# Questions and answers on a minibinder for a bacterial outer membrane protein

The target is an outer membrane protein from the Rhizobium/Agrobacterium group.

Target sequence: MKKLLLASVFAVVGAMNVHAADFGGAYVGGDIGYSTADDVKGFDGGITAGYGVEMGKWYIGGELGGGLSKADGNDIEKKYYYTGAARLGYKATDKVLAYGVLGLEGAKFDNGPSSANDWGYRYGVGVETFVKDNVTVRGQIDYVDWQGEKGLPGEGEWRTSLGVAYHF

Starting binder: DELEEAAEEALEDFVDAVENSDDPIERLLAFMDFMFAFFLYLMADDDDEPEYLELYREYRRAR

The predicted pose of the binder on its target:
Amino acid sequence: MKKLLLASVFAVVGAMNVHAADFGGAYVGGDIGYSTADDVKGFDGGITAGYGVEMGKWYIGGELGGGLSKADGNDIEKKYYYTGAARLGYKATDKVLAYGVLGLEGAKFDNGPSSANDWGYRYGVGVETFVKDNVTVRGQIDYVDWQGEKGLPGEGEWRTSLGVAYHF
Amino acid sequence: DELEEAAEEALEDFVDAVENSDDPIERLLAFMDFMFAFFLYLMADDDDEPEYLELYREYRRAR
Repeated sequence: MKKLLLASVFAVVGAMNVHAADFGGAYVGGDIGYSTADDVKGFDGGITAGYGVEMGKWYIGGELGGGLSKADGNDIEKKYYYTGAARLGYKATDKVLAYGVLGLEGAKFDNGPSSANDWGYRYGVGVETFVKDNVTVRGQIDYVDWQGEKGLPGEGEWRTSLGVAYHF
Repeated sequence: DELEEAAEEALEDFVDAVENSDDPIERLLAFMDFMFAFFLYLMADDDDEPEYLELYREYRRAR
């Protein structure tokens, strides 16, 4: 069921009309990153999908994402994650967007004999630039303020990531 | 479940906005509605689904 709904999202986004060199509209992409929360650290990678609008030099959009993590430490492992966030930005040039990120992240953590889902507030900043008419790359730094569920410590997580996206 | 149905309905509303509205803000808001419903669907388990569903419904009333 969750796989079917996710596949439906990609199919709908993929059916949209393509337009070039505009941060507004729909996009899909992927990223890889490295995160650390105290001793819990590791690489991760995932996919993203979003929609936004340009208003002059300003940008506002929403983004969904999800992926797999290899972060572990102190008998805690971060497994999979999913996120939803707003991006608020400014076009430094016609091809370069500087933006902030406000949102939520959920993830599954294992702590040895058990596992639990946790969620947290996500804050970030990043820069995204077109490298081709419909393709961007971005660098982003995020902080996730985890709320600490079911025996998990509520720690801050820093993540640095690189991503690419195709804009429709 | 009802959260999945809410997410599917919100996705359909987003598709409708893309196809039938010229207003990019309307399209964005519809996408954000879907984003929120889908996030709650992914977070929910059997015990807390009713709470998340009510949260989404209150969001929709205020939106």

Every structure and binding result here is computed; none has been measured in a laboratory.

## V18Q and F39Y

Q: The starting binder is the first template. Will the target be bound less tightly after V18Q in the binder's first helix and F39Y in its second?

A: Yes, less tightly, by prediction, so the template stays. Neither version has a trustworthy modelled pose, so no contacts can be compared. Both changes add polarity, which may cost something if these positions are buried.

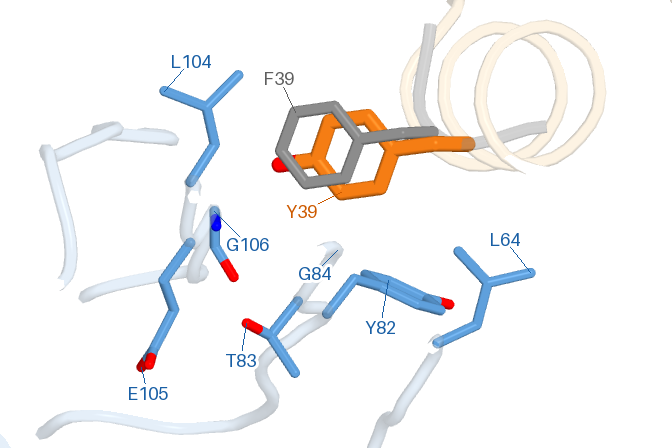
Close-up of F39Y, with the old side chain in gray, the new one in orange and the target's L64, Y82, T83, G84, L104, E105 and G106 in blue. Here and below, any dashes link polar atoms that lie close in one sampled model; the discussion ignores those that don't recur across predictions.

## P24Y and Y41W

Q: Claim: the mutant with P24Y and Y41W, both in the second helix, and the template bind the target about equally. True or false?

A: False; the mutant is predicted to bind worse, and the template is kept. P24Y replaces a compact proline with a large aromatic, while Y41W trades one aromatic for a bigger one. With no dependable pose, the model can't say which change matters.

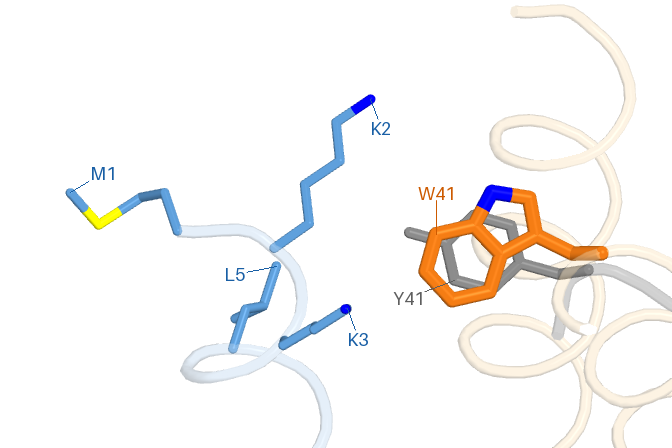
Close-up of Y41W beside the target's M1, K2, K3 and L5.

## P24A and L42D

Q: Explain how P24A and L42D, again in the second helix, change binding to the target.

A: They erode it, according to the prediction, and the template stands. L42D swaps an apolar side chain for a negatively charged one, a plausible cost if the position faces apolar surroundings. P24A changes too, so the blame can't be assigned.

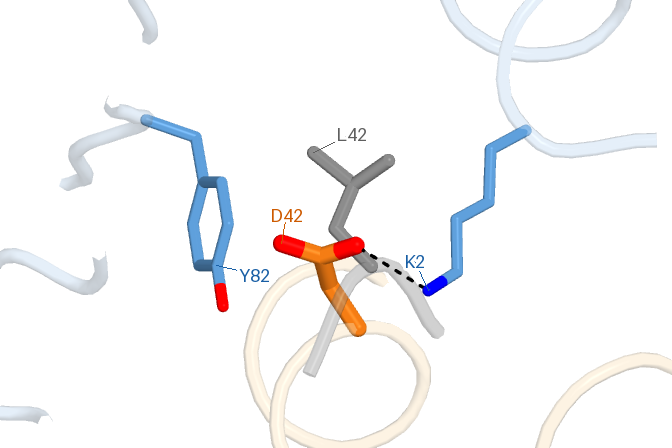
Close-up of L42D beside the target's K2 and Y82.

## L11N and Y41W

Q: What's the binding outcome of L11N in the first helix together with Y41W in the second?

A: A predicted reduction; the template is unchanged. L11N turns an apolar side chain into a small polar one. Y41W has now been tried with two different partners and the mutant falls short each time, but neither pairing isolates it, and the contacts remain unknown.

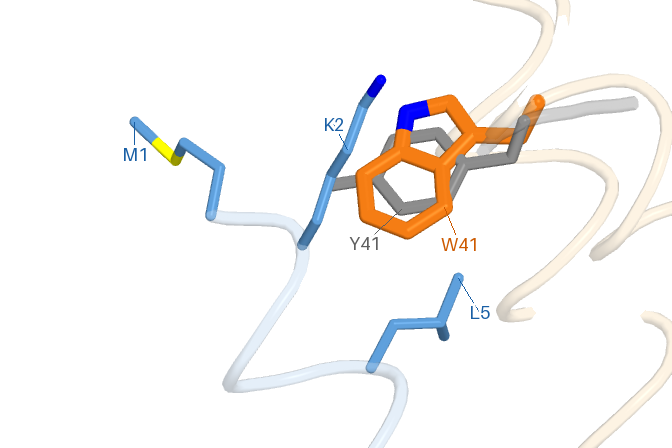
Close-up of Y41W beside the target's M1, K2 and L5.

## F31V and L42W

Q: Would you expect F31V and L42W, both in the second helix, to destabilise the binder–target complex?

A: Yes, the complex is predicted to be less stable, so the template holds its place. One change removes an aromatic ring and the other adds a bulky one. Either shift in size could hurt, but there is no reliable interface on which to check.

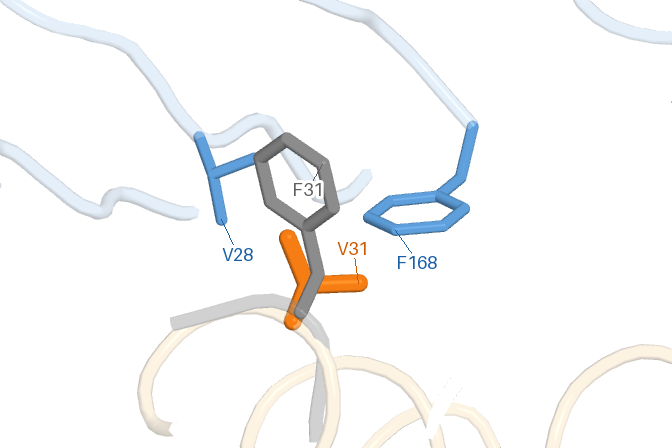
Close-up of F31V, the old binder laid onto the new pose, with the target's V28 and F168.

## L28F and M35L

Q: Would L28F and M35L, two more second-helix changes, tighten or loosen the grip on the target?

A: Loosen it, the model predicts, and the template remains. Both positions stay apolar, so a change in polarity can't be the reason. Shape may matter, but the modelled poses are too uncertain to show how.

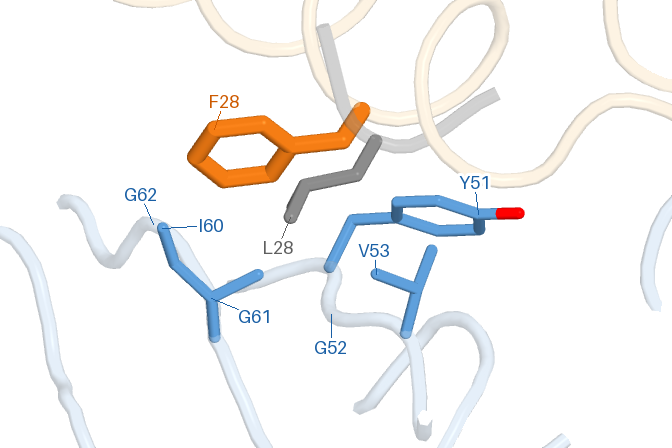
Close-up of L28F beside the target's Y51, G52, V53, I60, G61 and G62.

## F31K and L42W

Q: Will the target be bound less tightly after F31K and L42W in the second helix?

A: Yes, less tightly, by prediction; the template carries on. F31K replaces an aromatic ring with a flexible, positively charged chain, which could be costly at an apolar contact. L42W is present as well, so its share is unknown.

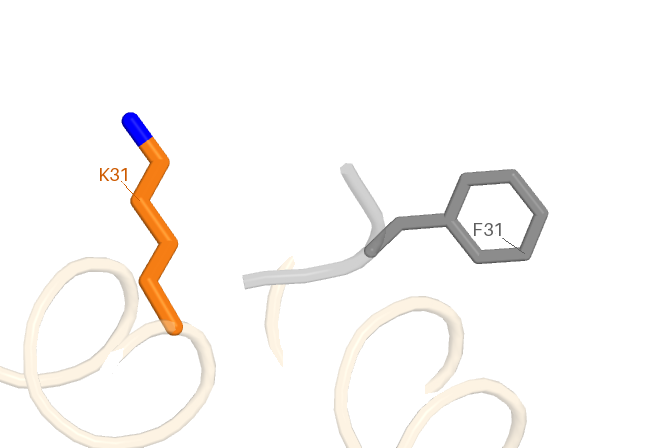
Close-up of F31K, the old binder laid onto the new pose, with no target residue close enough to be drawn.

## L28V and F31Y

Q: Claim: the mutant with L28V and F31Y, both in the second helix, binds the target about as well as the template. True or false?

A: True, about equally, as far as the prediction can tell, and the template is retained. Both changes are mild: L28V trims an apolar side chain, and F31Y keeps the ring while adding a hydroxyl. That mildness may be why little shifts, though no firm contacts back this up.

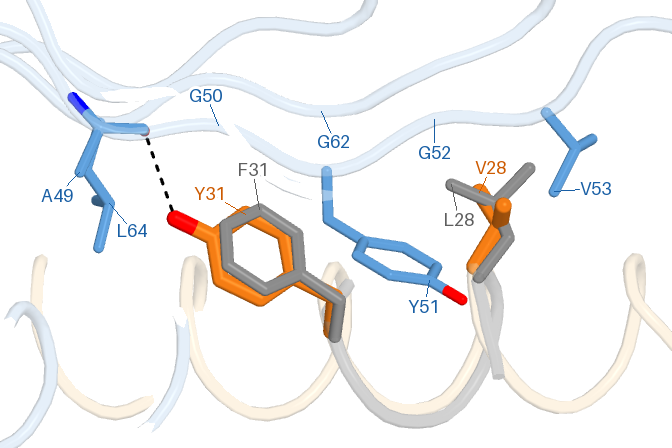
Close-up of L28V and F31Y beside the target's A49, G50, Y51, G52, V53, G62 and L64.

## V15E and R27Y

Q: Explain how V15E in the first helix and R27Y in the second change binding to the target.

A: They are predicted to weaken it, so the template stays. V15E puts a negative charge where an apolar side chain was, and R27Y removes a positive one. Either could disturb the binder or its interface, but the model doesn't settle on a pose that would tell.

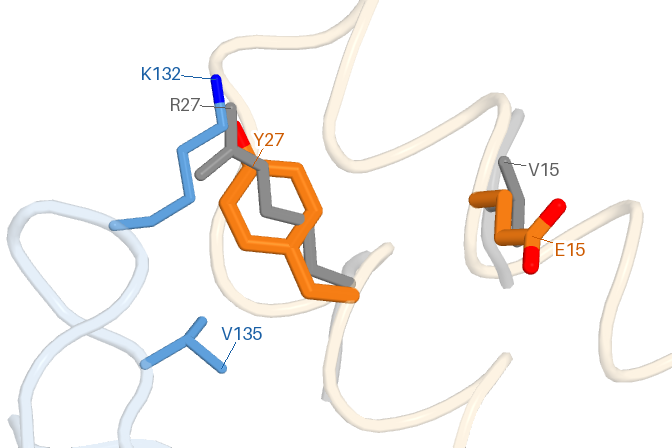
Close-up of V15E and R27Y, the old binder laid onto the new pose, with the target's K132 and V135.

## E4M and F34I

Q: What's the binding outcome of E4M in the first helix with F34I in the second?

A: A reduction, by prediction, and the template is not replaced. E4M gives up a negative charge, and F34I exchanges an aromatic ring for a branched apolar chain. The contacts before and after are undefined, so the cause stays open.

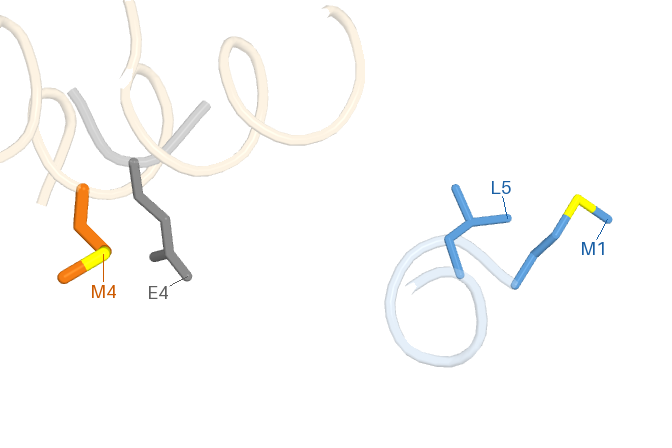
Close-up of E4M beside the target's M1 and L5.

## M35Q and M43Q

Q: Would you expect M35Q and M43Q, both in the second helix, to destabilise the binder–target complex?

A: No, the complex is predicted to be far more stable, and this mutant becomes the template. It also has a confident modelled pose. The side chain of Q35 hydrogen-bonds to the backbone of the target's E63 and A85 and rests against G62 and L64. Q43 hydrogen-bonds to Y82 and contacts W119. Glutamine can make hydrogen bonds that methionine's side chain is poorly suited to, a likely reason for the gain, though the two changes are not separated.

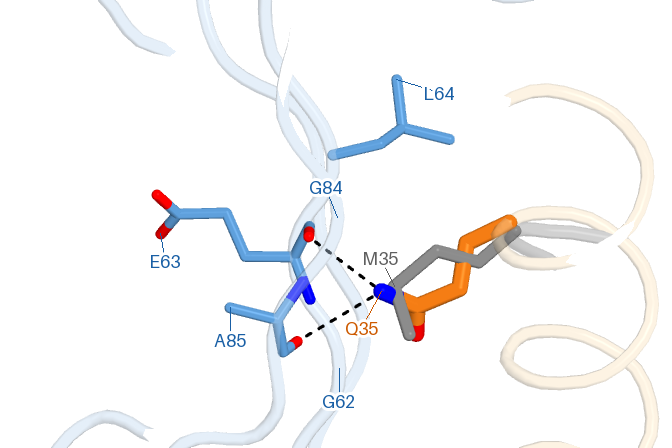
Close-up of M35Q beside the target's G62, E63, L64, G84 and A85.

## L11F and L28D

Q: Would L11F in the first helix and L28D in the second tighten or loosen the grip on the target?

A: Loosen it, and by a large margin in the prediction; the template is kept. In the template, L11 only grazes the target's V12, while L28 lies against Y51, V53, I60 and G61. The mutant loses its confident pose, so no new contacts can be read. A negative charge at 28 probably suits that largely apolar patch badly, but L11F may contribute.

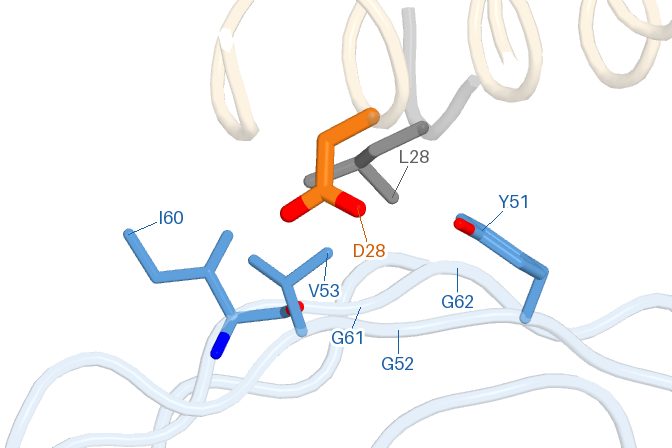
Close-up of L28D beside the target's Y51, G52, V53, I60, G61 and G62.

## L11Q and F38L

Q: Will the target be bound less tightly after L11Q in the first helix and F38L in the second?

A: No, more tightly, by prediction, and the mutant is the new template. Q11 now sits against the target's V9, where L11 had only a slight contact with V12. L38 keeps F38's contact with L5 but gives up L6. Elsewhere, the binder's D48 forms a salt bridge with the target's K150. That pairing of opposite charges may help, but the gain can't be pinned on either change.

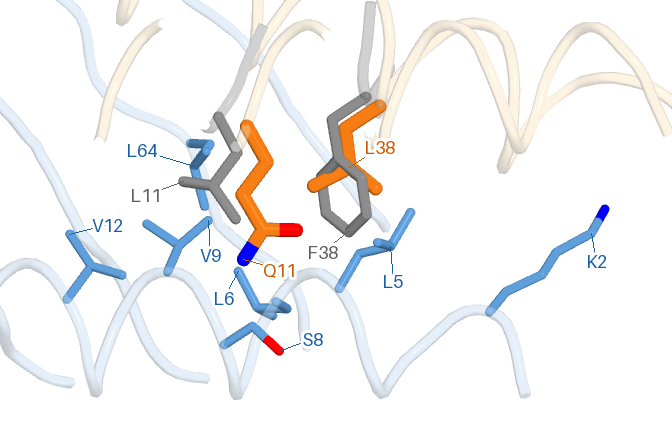
Close-up of L11Q and F38L beside the target's K2, L5, L6, S8, V9, V12 and L64.

## Q35R and L42Q

Q: Claim: the mutant with Q35R and L42Q, both in the second helix, and the template bind the target about equally. True or false?

A: False; the mutant is predicted to bind far worse, and the template stays. Q35 had its hydrogen bonds to the backbone of E63 and A85 and its contacts with G62 and L64. L42 lay against K2 and Y82, with its own backbone hydrogen-bonded to Y82. The mutant has no confident pose. Arginine's greater size and positive charge may not suit the site that held Q35, but L42Q also replaces an apolar side chain with a polar one.

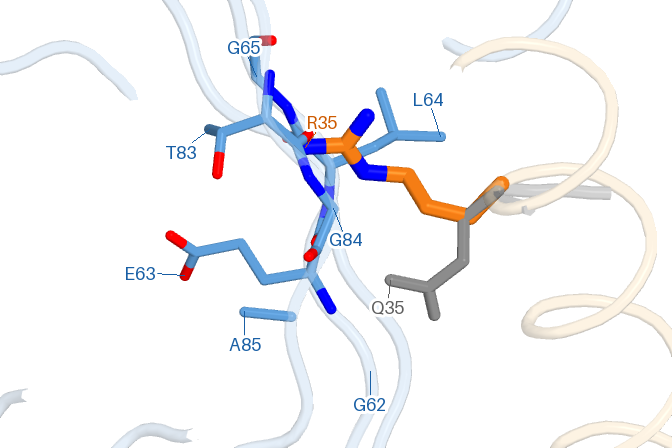
Close-up of Q35R, the variant laid onto the earlier design's pose, with the target's G62, E63, L64, G65, T83, G84 and A85.

## L38Y and A44Q

Q: Explain how L38Y in the second helix and A44Q in the loop after it change binding to the target.

A: They are predicted to erode it, leaving the template in place. Y38 touches the target's M1 instead of L5. A44 had a marginal contact with K2, and Q44 has no lasting one. The salt bridge between D48 and K150 also disappears, a possible reason for the loss, though neither change is shown to cause it.

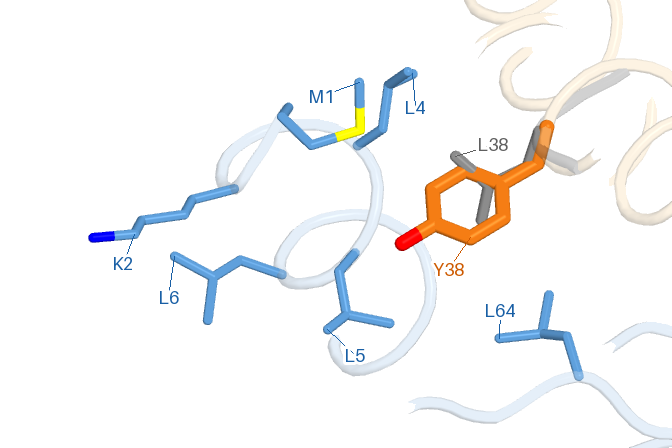
Close-up of L38Y beside the target's M1, K2, L4, L5, L6 and L64.

## E8A and F34L

Q: What's the binding outcome of E8A in the first helix and F34L in the second?

A: No meaningful shift is predicted, and the template is retained. A8 barely keeps E8's contact with the target's L5, and L34 holds on to V9 but loses L64. In exchange, the binder's Q11 gains S8 and F14 gains V12. These gains may offset the losses.

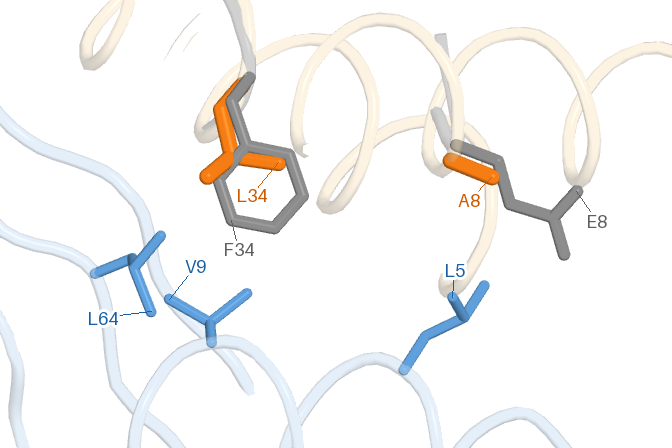
Close-up of E8A and F34L beside the target's L5, V9 and L64.

## Q35E and L42V

Q: Would you expect Q35E and L42V, both in the second helix, to destabilise the binder–target complex?

A: No, the complex is predicted to be more stable, and the mutant becomes the template. E35 keeps the side-chain hydrogen bonds to the backbone of E63 and A85 and the contacts with G62 and L64, and adds G84. V42 still meets Y82 but loses K2 and the backbone hydrogen bond to Y82. The binder's F39 gains T83. The contacts gained around E35 and F39 may outweigh those lost at 42, but the changes are not tested apart.

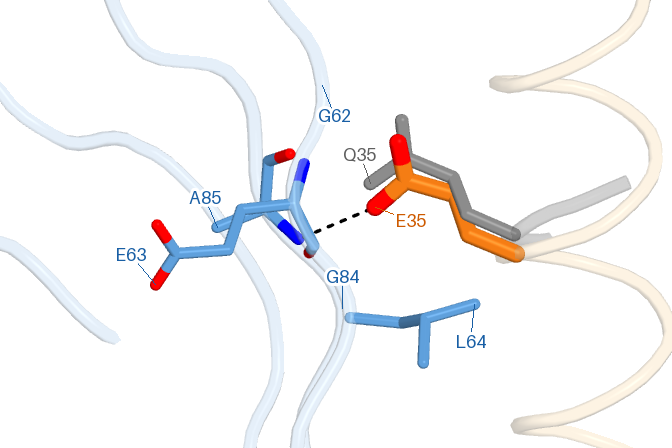
Close-up of Q35E beside the target's G62, E63, L64, G84 and A85.

## The best design

The mutant with Q35E and L42V is the overall best, predicted to bind far better than the starting binder. Relative to that start it carries L11Q, M35E, F38L, L42V and M43Q.

Final binder: DELEEAAEEAQEDFVDAVENSDDPIERLLAFMDFEFALFLYVQADDDDEPEYLELYREYRRAR

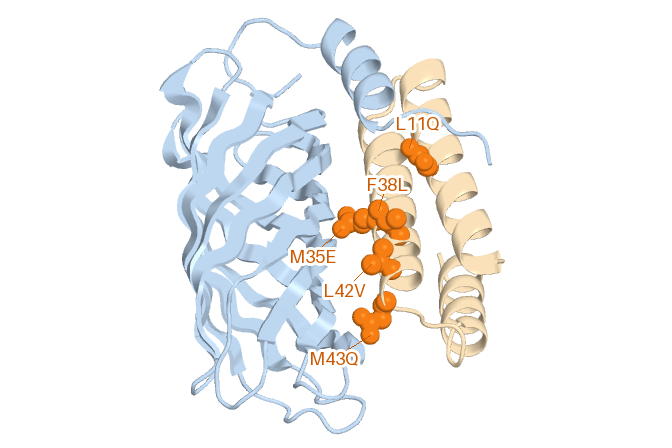
The whole final complex, with the target in pale blue, the binder in pale orange and the side chains that differ from the start as orange spheres.

## What this target wants from a binder

The predictions favor a second helix that carries most of the interface. At 28, an apolar side chain suits the target's Y51, V53, I60 and G61: leucine stays, valine appears tolerable, and aspartate is best avoided. At 31, an aromatic ring looks right against G50, Y51 and G62 to L64; tyrosine seems acceptable, while valine and lysine appear only in weaker mutants. F39 spans Y82, T83 and L104 to G106, and is worth keeping.

Position 35 wants a side chain that can hydrogen-bond to the backbone of E63 and A85. Glutamate and glutamine both do so in the models; leucine and arginine appear only in mutants that lose ground. Position 42 favors a modest apolar side chain near Y82, and the mutants with tryptophan, aspartate or glutamine there all do worse. Q43 adds a hydrogen bond to Y82 and a contact with W119.

Near the helix's end, an acidic residue can pair with the target's K150: D45 does so in the final model, D48 in an earlier one. The first helix adds less, chiefly through E4 on M1 and F14 on V9 and Y51.

Since every mutant combines two changes, these preferences are leads, not proven single-residue effects.